The target was a bacterial mannose-6-phosphate isomerase type II C-terminal domain-containing protein.

Target sequence: MIITWNLWGVEMKTIEKPWGKEEILFVGDKYVVKRLCMNPGKRCSKQYHKHKTETIYVLSGVLLIYFDHEILTLTKGDHITILPGVNHRMKGGLTFSFPDHPAVYLECSTTELDDVVRLEDDYGRE

Starting nanobody, numbered sequentially along the chain: EVQLVESGGGVVQPGGSLRLSCAASGFTFRNAILYWYRQAAGIERELIASIMVGGKTEYVDSVKGRFTISRDNSENTMYLQMNSLRAEDTGLYYCTALYVGDIDEDGPDEKYWGQGTLVTVSS

In silico complex, binder last:
């Protein structure tokens, strides 16, 4: 369990990624909450999860989600649940405002943290 | 070659209506996010409305309830219906397309601009 107690709030852990970053907000026995920042024009691997269910909720910017047969464009307040086995790839889009702003979103998921299968990756990760 | 051609601008009295069109070619229109911007003299160009690939629309507060953005994917055309026009709506109106259909490209998506159509609201 990675829950850290302190008098001023829950400690966040930041993981730098080739496409931006993820911040681990909570890891419990039954669910995980992360906040992700997808830099404009950057994309994660094309992937699926063997067992993980995740719900994406967009906080700001434009998040593109590419499924095998459709493209979704999500903005603030939009959400989607991605079930295990579903191929998907996220990409940071342009914001509503002038400066290119990362897509910032929450991922609320079940606890399978190492459950990704990468099908295509711009960064050579396995 | 990508082209975006705005039309429908003109001179109108306060309270009047105009309908702008943006005819697009050179890309797969249904896979673009579409925007209207406007620019008044001496002011930075501002985004006023957007319509997503799936049809979701967003507006800045100053035009909500008065302007309606729409798209016709069969005609490769975006529209802006402008009602209850005010003097502060005067400006050059641009359509913009952000093509998102090719995930394999690294970097920002391709962004295309029209040349603009002039709207003048005067009494």
């Amino acid at each position: 369990m990675i829950i850290t107690w302190n008098l001023w709030g829950v400690e966040m852990k930041t993981i730098e990624k080739p496409w931006g970053k993820e911040e681990i907000l909570f890891v419990g026995d039954k669910y995980v909450v992360k906040r992700l920042c997808m830099n404009p024009g950057k994309r994660c691997s094309k992937q699926y999860h063997k067992h993980k269910t995740e719900t994406i909720y967009v906080l700001s910017g434009v998040l593109l989600i590419y499924f095998d047969h459709e493209i979704l464009t999500l903005t603030k307040g939009d959400h989607i649940t991605i079930l295990p086995g579903v191929n998907h790839r996220m990409k940071g889009g342009l914001t509503f405002s002038f400066p290119d702003h990362p897509a910032v979103y929450l991922e609320c998921s079940t606890t399978e943290l190492d459950d990704v299968v990468r099908l295509e990756d711009d960064y050579g990760r396995e | 070659e990508v082209q975006l051609v705005e039309s429908g601008g003109g001179v109108v009295q306060p309270g009047g209506s105009l309908r702008l069109s943006c005819a697009a070619s050179g890309f797969t229109f249904r896979n673009a996010i579409l925007y209207w911007y406007r620019q008044a003299a001496g002011i930075e160009r501002e985004l006023i409305a957007s319509i997503m690939v799936g049809g979701k629309t967003e507006y800045v507060d100053s035009v909500k309830g008065r302007f309606t953005i729409s798209r016709d994917n069969s005609e490769n055309t975006m529209y802006l219906q402008m009602n209850s026009l005010r003097a502060e709506d005067t400006g050059l109106y641009y359509c913009t397309a952000l093509y998102v259909g090719d995930i394999d490209e690294d970097g920002p998506d391709e962004k295309y601009w029209g040349q603009g159509t002039l709207v003048t609201v005067s009494s």

All structures and all effects of mutations described here were computed, not measured.

Trial 1 made G54Y/D109W in the starting nanobody, putting large aromatic side chains in place of a CDR2 glycine and a CDR3 aspartate. The starting design could not be placed reliably on the target, so what its residues touched was unknown. Predicted binding after G54Y/D109W was reduced. The variant had no reliable placement either, leaving no contacts to explain the loss.

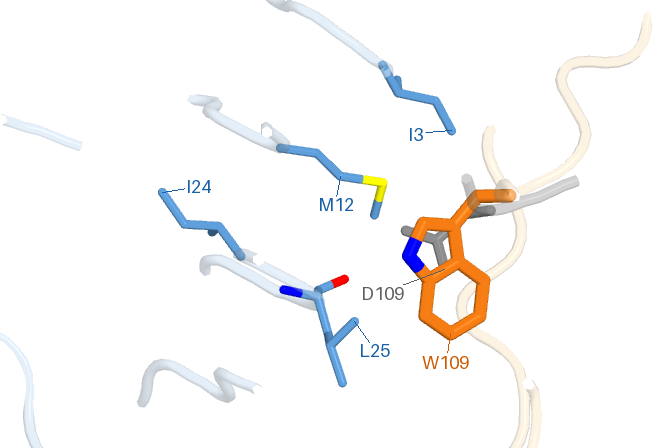
D109W near target I3, M12, I24 and L25, with the old binder laid onto the new pose, the old side chain gray, the new one orange and target residues blue. Throughout, dashed lines are the polar contacts of just the one model drawn; the text follows the consensus of the predictions, so the two can differ.

Consider trial 2, V53Y/D104Q, which enlarged a CDR2 valine and removed a negative charge from CDR3. Relative to the starting design, the computed affinity was lowered. The pose remained uncertain, and the effects of the two mutations could not be separated.

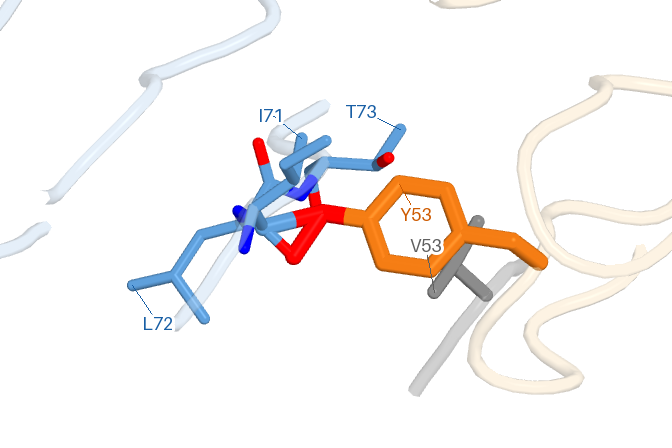
Binder mutation V53Y beside target I71, L72 and T73.

Trial 3, V53S/D104T, gave the same two positions small hydroxyl-bearing side chains. This pair was predicted to weaken binding compared with the start. No trustworthy pose emerged, but both trials at these positions had removed a branched hydrocarbon and a carboxylate, suggesting that at least one of those groups was useful.

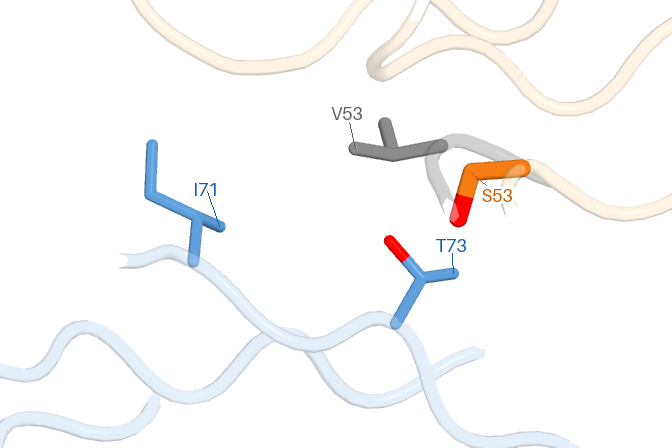
Binder mutation V53S beside target I71 and T73.

In trial 4, M52H/P108H put histidines in place of a flexible CDR2 methionine and a rigid CDR3 proline. Introducing them into the starting binder decreased its expected affinity. The modelled complex was too uncertain to show why.

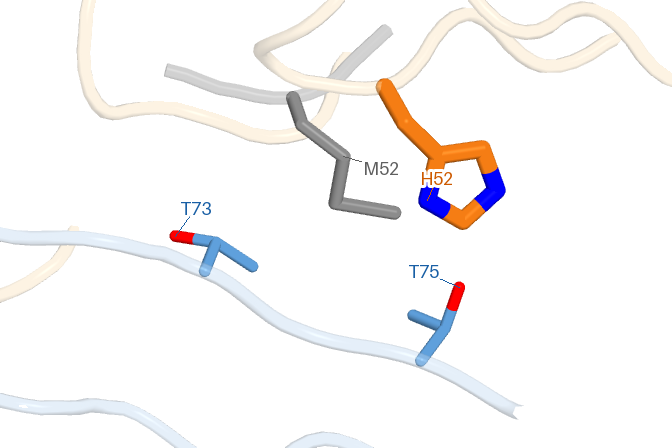
Binder mutation M52H with target T73 and T75.

Trial 5 made the single mutation I103V, shortening a CDR3 side chain by one carbon. With it, the binder was predicted to hold the target less firmly than the start did. Lost hydrophobic surface was a possible cause, though there was no dependable pose to check it against.

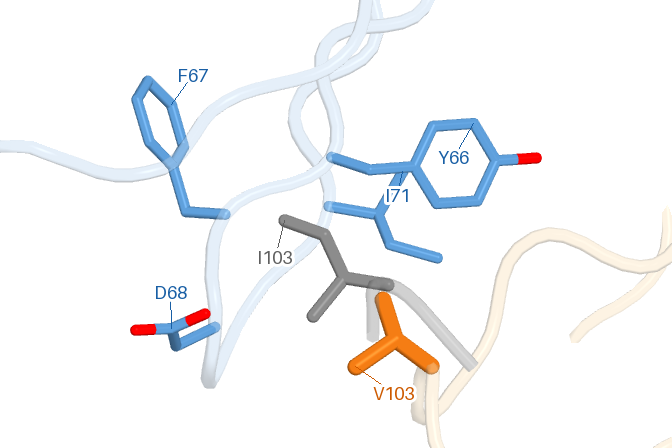
I103V near target Y66, F67, D68 and I71, with the old binder laid onto the new pose.

Trial 6 changed the CDR3 proline alone, as P108S. Computed binding was reduced relative to the start, and the placement stayed unresolved. Proline restricts the backbone, so serine here, like histidine earlier, may have loosened the loop.

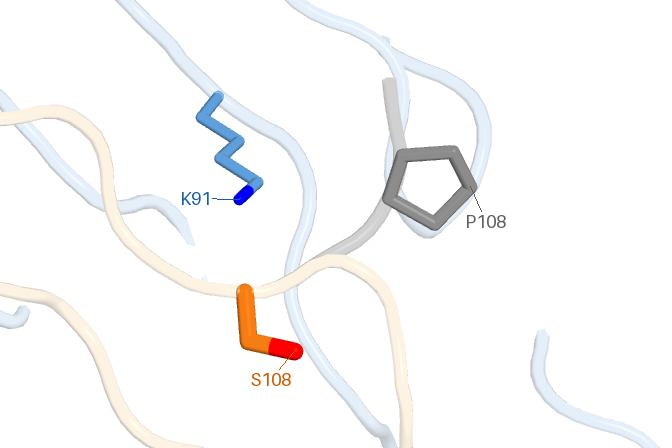
P108S near target K91, with the old binder superimposed on the new pose.

Trial 7, G107Y, replaced the neighboring CDR3 glycine with a bulky aromatic residue. Against the starting design, the predicted affinity was lowered. Glycine allows turns that other residues adopt poorly, which might account for the result, although no contacts could be assigned.

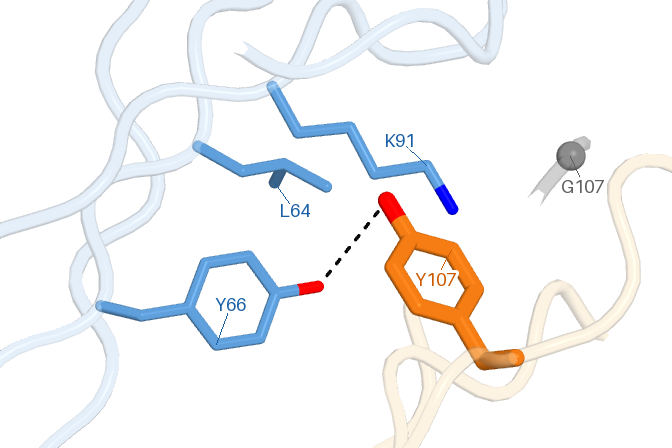
G107Y near target L64, Y66 and K91, with the old binder laid onto the new pose.

Trial 8 combined two CDR2 mutations, G54R/E58D, adding a long cationic side chain and shortening an acidic one. The pair was predicted to weaken the starting binder's hold, again without a reliable pose. Both variants that replaced binder G54 had fared worse, but each carried a second mutation that could have been responsible.

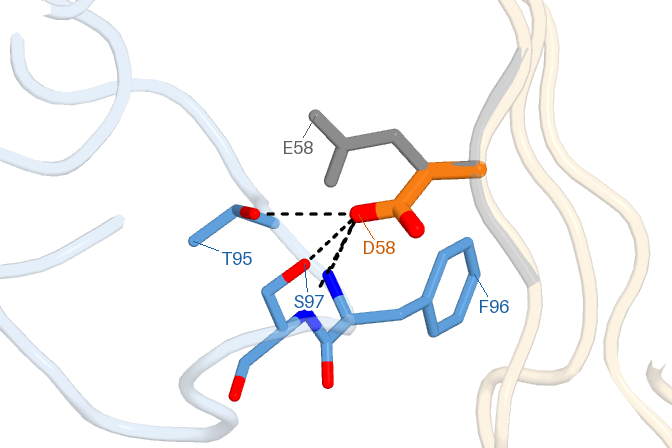
E58D near target T95, F96 and S97, with the old binder superimposed on the new pose.

Trial 9, I103F, exchanged the CDR3 isoleucine for a larger, flat ring. Introducing it decreased the modelled affinity, so the start remained the best design so far. Contacts were still uncertain, but losses with both valine and phenylalanine suggested that this position was sensitive to size and shape.

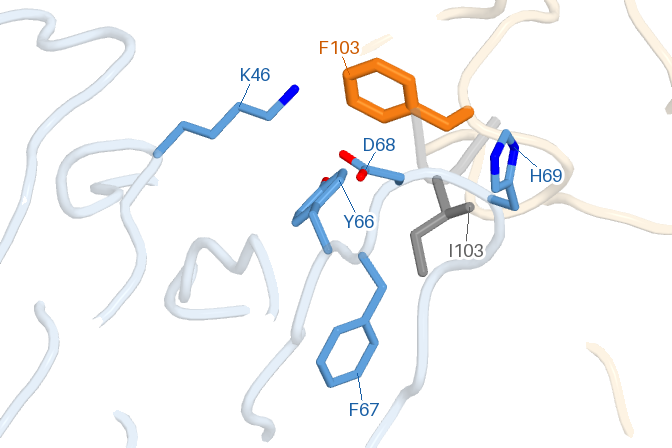
I103F near target K46, Y66, F67, D68 and H69, with the old binder laid onto the new pose.

Trial 10 made M52L, replacing the CDR2 methionine, whose contacts were unknown, with a branched side chain of similar size. With M52L, the binder was predicted to hold the target more firmly, and this became the best design so far. The complex could now be modelled with confidence, and binder L52 rested against T73 on a target strand. Leucine is less flexible than methionine and less polar than histidine, so it may have settled more readily against the threonine's methyl group.

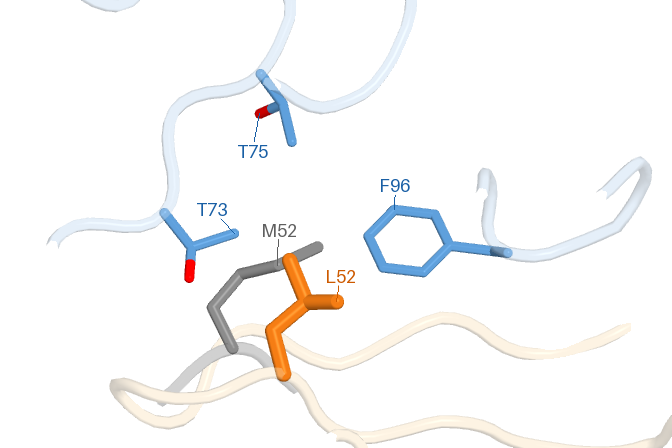
Binder mutation M52L with target T73, T75 and F96.

Trial 11 added K56H/D109E to the M52L design. Binder K56, in CDR2, had formed a hydrogen bond to target T75 and a salt bridge with target D78, while binder D109 had paired with target K91. Predicted binding after these mutations was greatly reduced, and they were dropped. The binder could no longer be placed reliably. Histidine is shorter than lysine and mostly neutral, and glutamate reaches farther than aspartate, so either mutation could have disturbed a charge pair.

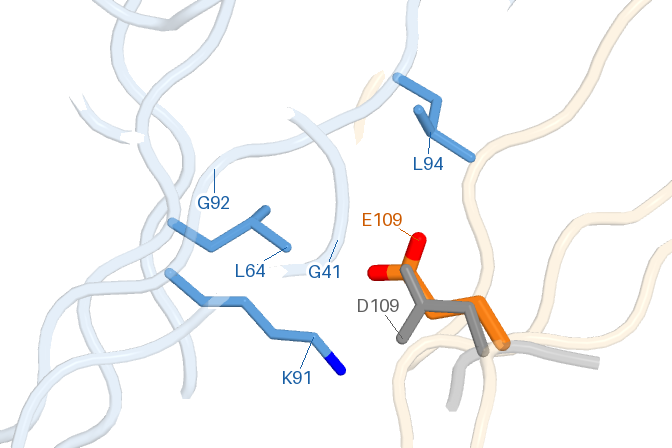
Binder mutation D109E among target G41, L64, K91, G92 and L94.

Consider trial 12, K56Y/D102S, also made on the M52L design. It replaced the lysine that engaged target T75 and D78, along with a CDR3 aspartate that only grazed target R43 and Y66. The computed affinity was raised by a large margin, and both mutations were carried forward.

Binder Y56 gave up the lysine's polar contacts and lay against target V62 and T75, while S102 remained as peripheral as the aspartate had been. Elsewhere, binder E58 gained packing against target T95 and hydrogen bonds to the backbone of F96 and S97. The binder also lost contacts: L52 with target T73, V100 with target L64, and the salt bridge from D106 to target R43. The benefit may therefore have come from a shift that seated CDR2 against the target's T95–S97 loop, though neither mutation could be credited alone.

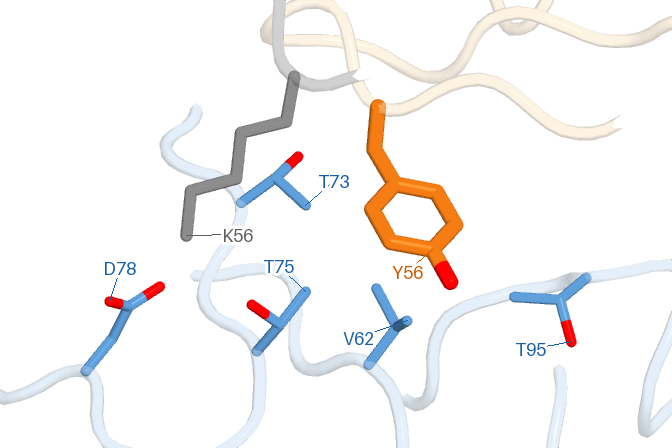
Binder mutation K56Y among target V62, T73, T75, D78 and T95.

Trial 13 made Y56L/V100I in that design. The tyrosine had covered target V62 and T75, and V100, in CDR3, had leaned on target K91 while its backbone hydrogen-bonded to target Y66. The pair was predicted to strengthen binding, giving a new best design so far.

Binder L56 only brushed target V62 and T75. Binder I100 kept the valine's contacts and added packing against target Y66 and I71, plus a backbone hydrogen bond to target R43. The backbone hydrogen bond to target T73 passed from binder V53 to G54. Isoleucine's extra carbon plausibly filled space over the nonpolar strand residues, although V100I was not tested alone. An aromatic ring at binder position 56 appeared dispensable in this setting.

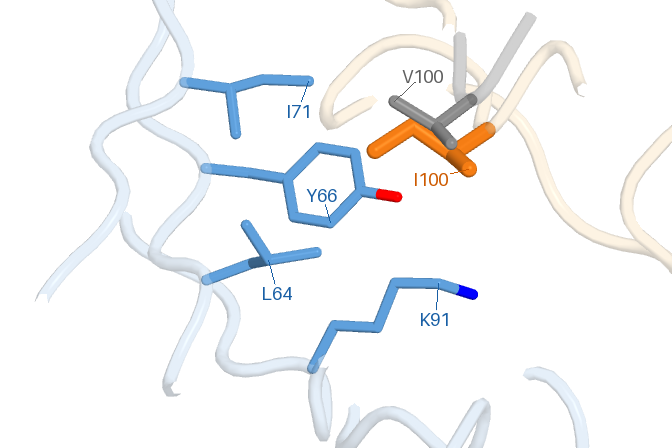
Binder mutation V100I among target L64, Y66, I71 and K91.

In trial 14, N31T/L52Q changed a CDR1 asparagine that sat against target I71, and the CDR2 leucine, which by then made only glancing contact with target V62, T73, L94 and T95. Introducing the pair sharply decreased the predicted affinity, and neither mutation was kept.

Binder T31 still met target I71, and Q52 packed against target T73 and hydrogen-bonded to the backbone of L94. However, binder V60 lost its packing with target F96, and G107 lost its backbone hydrogen bond to target R43. Accommodating a polar amide in a partly nonpolar patch may have displaced the binder, though the threonine could also have contributed. A new hydrogen bond was no guarantee of a better interface.

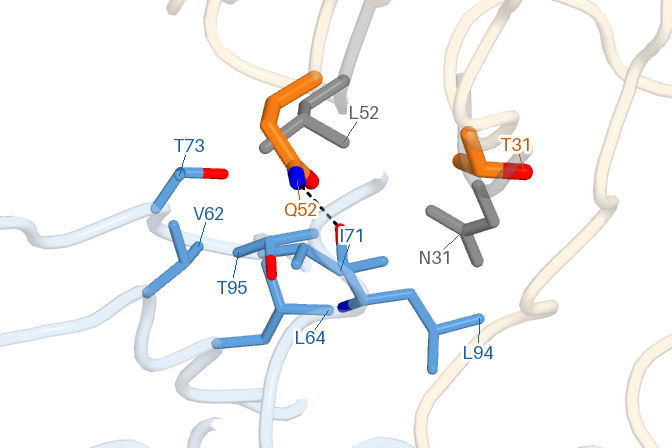
Binder mutations N31T/L52Q with target V62, L64, I71, T73, L94 and T95.

Trial 15 made E58Y alone. This CDR2 glutamate had packed against target T95 and F96, with hydrogen bonds to the backbone of F96 and S97 and to the S97 side chain. With E58Y, the binder was expected to hold the target far less firmly than the trial 13 design, which stayed in place.

Binder Y58 retained only the packing with target F96. Binder V60 also came away from that phenylalanine, and I100 from target K91. The hydrogen bond to target T73 moved back from binder G54 to V53, and binder D106 regained its salt bridge with target R43. The target loop probably needed a carboxylate that could accept several hydrogen bonds at once, which a tyrosine ring could not imitate. The earlier loss with G54R/E58D was compatible with reach mattering too.

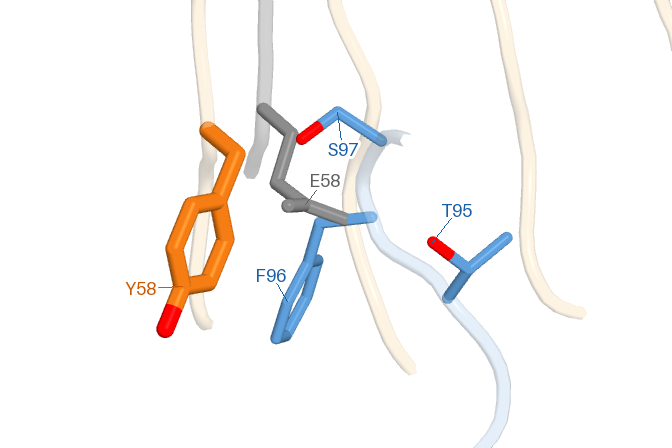
Binder mutation E58Y beside target T95, F96 and S97.

Trial 16 made I103F/E105D in CDR3. Binder I103 had nestled among target K46, Y66, F67, N87, H88 and R89, with a backbone hydrogen bond to R89. The backbone of binder E105 had bonded to target R43 and R89. Modelled binding was reduced compared with the best design so far, and the pair was set aside.

Binder F103 reached additional target residues, D68 and L119, but its backbone bond switched to K46, and binder D105 merely skimmed target R43 and K46. Salt bridges from binder D104 to target K46 and from binder D106 to target R89 disappeared, as did the packing of I100 against target K91. New contacts from binder L52 to target V62, and from D106 to target R43 and E120, apparently did not compensate. Since I103F alone had also lowered predicted affinity, the ring probably fitted poorly and pushed the loop away from its polar partners.

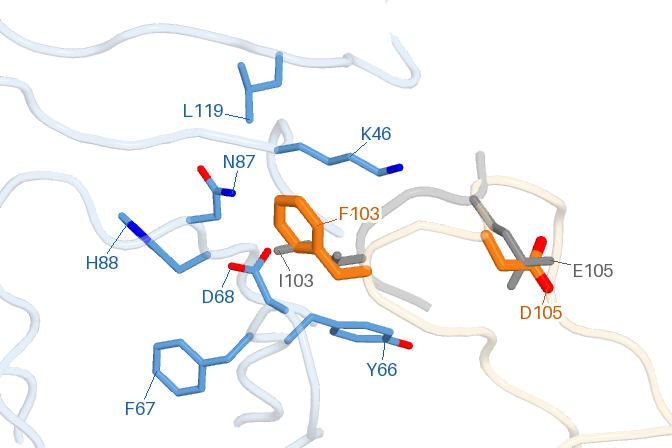
Binder mutations I103F/E105D with target K46, Y66, F67, D68, N87, H88 and L119.

Consider trial 17, V53F/G101R. Binder V53 had packed against target I71, and G101, in CDR3, had lightly touched target Y66 and I71. Relative to the best design so far, the predicted affinity was much lower, and the mutations were discarded. No reliable pose remained to explain the loss, but both added bulk near target I71, so crowding was a reasonable inference.

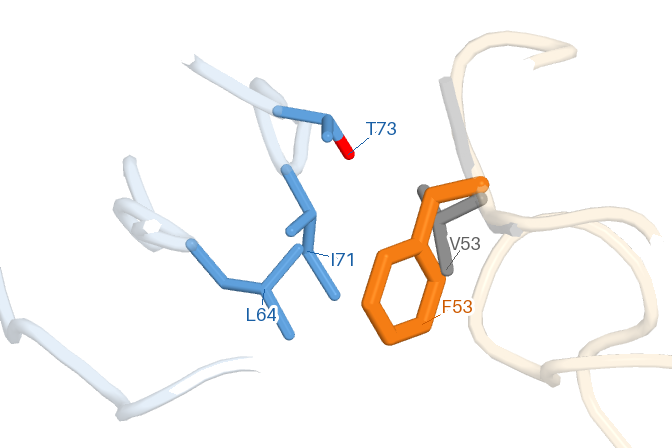
V53F near target L64, I71 and T73, with the variant laid onto the earlier design's pose.

The best design overall came from trial 13 and differed from the start by M52L/K56L/V100I/D102S. It was predicted to bind far better than the start, with a confidently modelled interface.

Final sequence: EVQLVESGGGVVQPGGSLRLSCAASGFTFRNAILYWYRQAAGIERELIASILVGGLTEYVDSVKGRFTISRDNSENTMYLQMNSLRAEDTGLYYCTALYIGSIDEDGPDEKYWGQGTLVTVSS

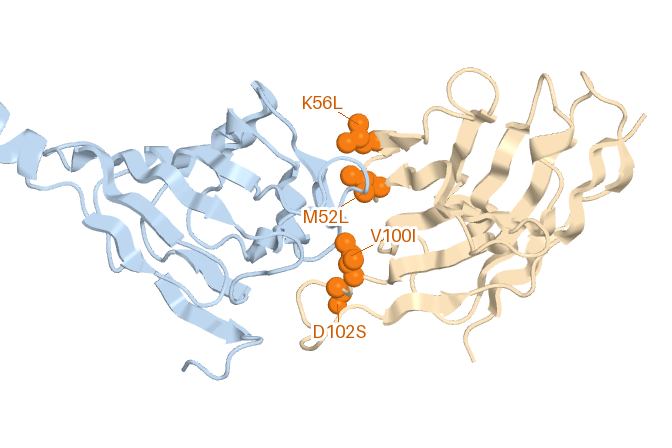
The whole final complex, with the target pale blue, the binder pale orange and side chains that differ from the start as orange spheres.

The predictions favored a binder that engaged both the target's L94–S97 loop and the strands around Y66 and I71. At the loop, the clearest preference was for glutamate at binder position 58, which supplied hydrogen bonds while binder L47, S50 and V60 packed around target F96 and binder I33 met target L94. On the strands, branched aliphatic side chains were favored: binder V53 against target I71, I100 across target Y66, I71 and K91, and I103 among target K46, Y66, F67 and N87–R89. Binder N31 also touched target I71, and the backbone of binder G54 bonded to target T73.

The target's basic residues were matched by CDR3 aspartates, with binder D104, D106 and D109 pairing with target K46, R89 and K91, respectively. Backbone hydrogen bonds from binder I100, I103, E105 and G107 supported that arrangement. Target E120 and D122 lay close to some of those aspartates, so further negative charge would not necessarily help. At the edges, the favored design had leucine at binder positions 52 and 56 and serine at 102.

The predictions argued against resizing binder I103, replacing G107 or P108, or trading the E58 carboxylate for a ring. Less directly, because the evidence came from paired mutations, they also disfavored polar residues at binder position 52, changes to D104 or D109, and added bulk at 53, 54 or 101.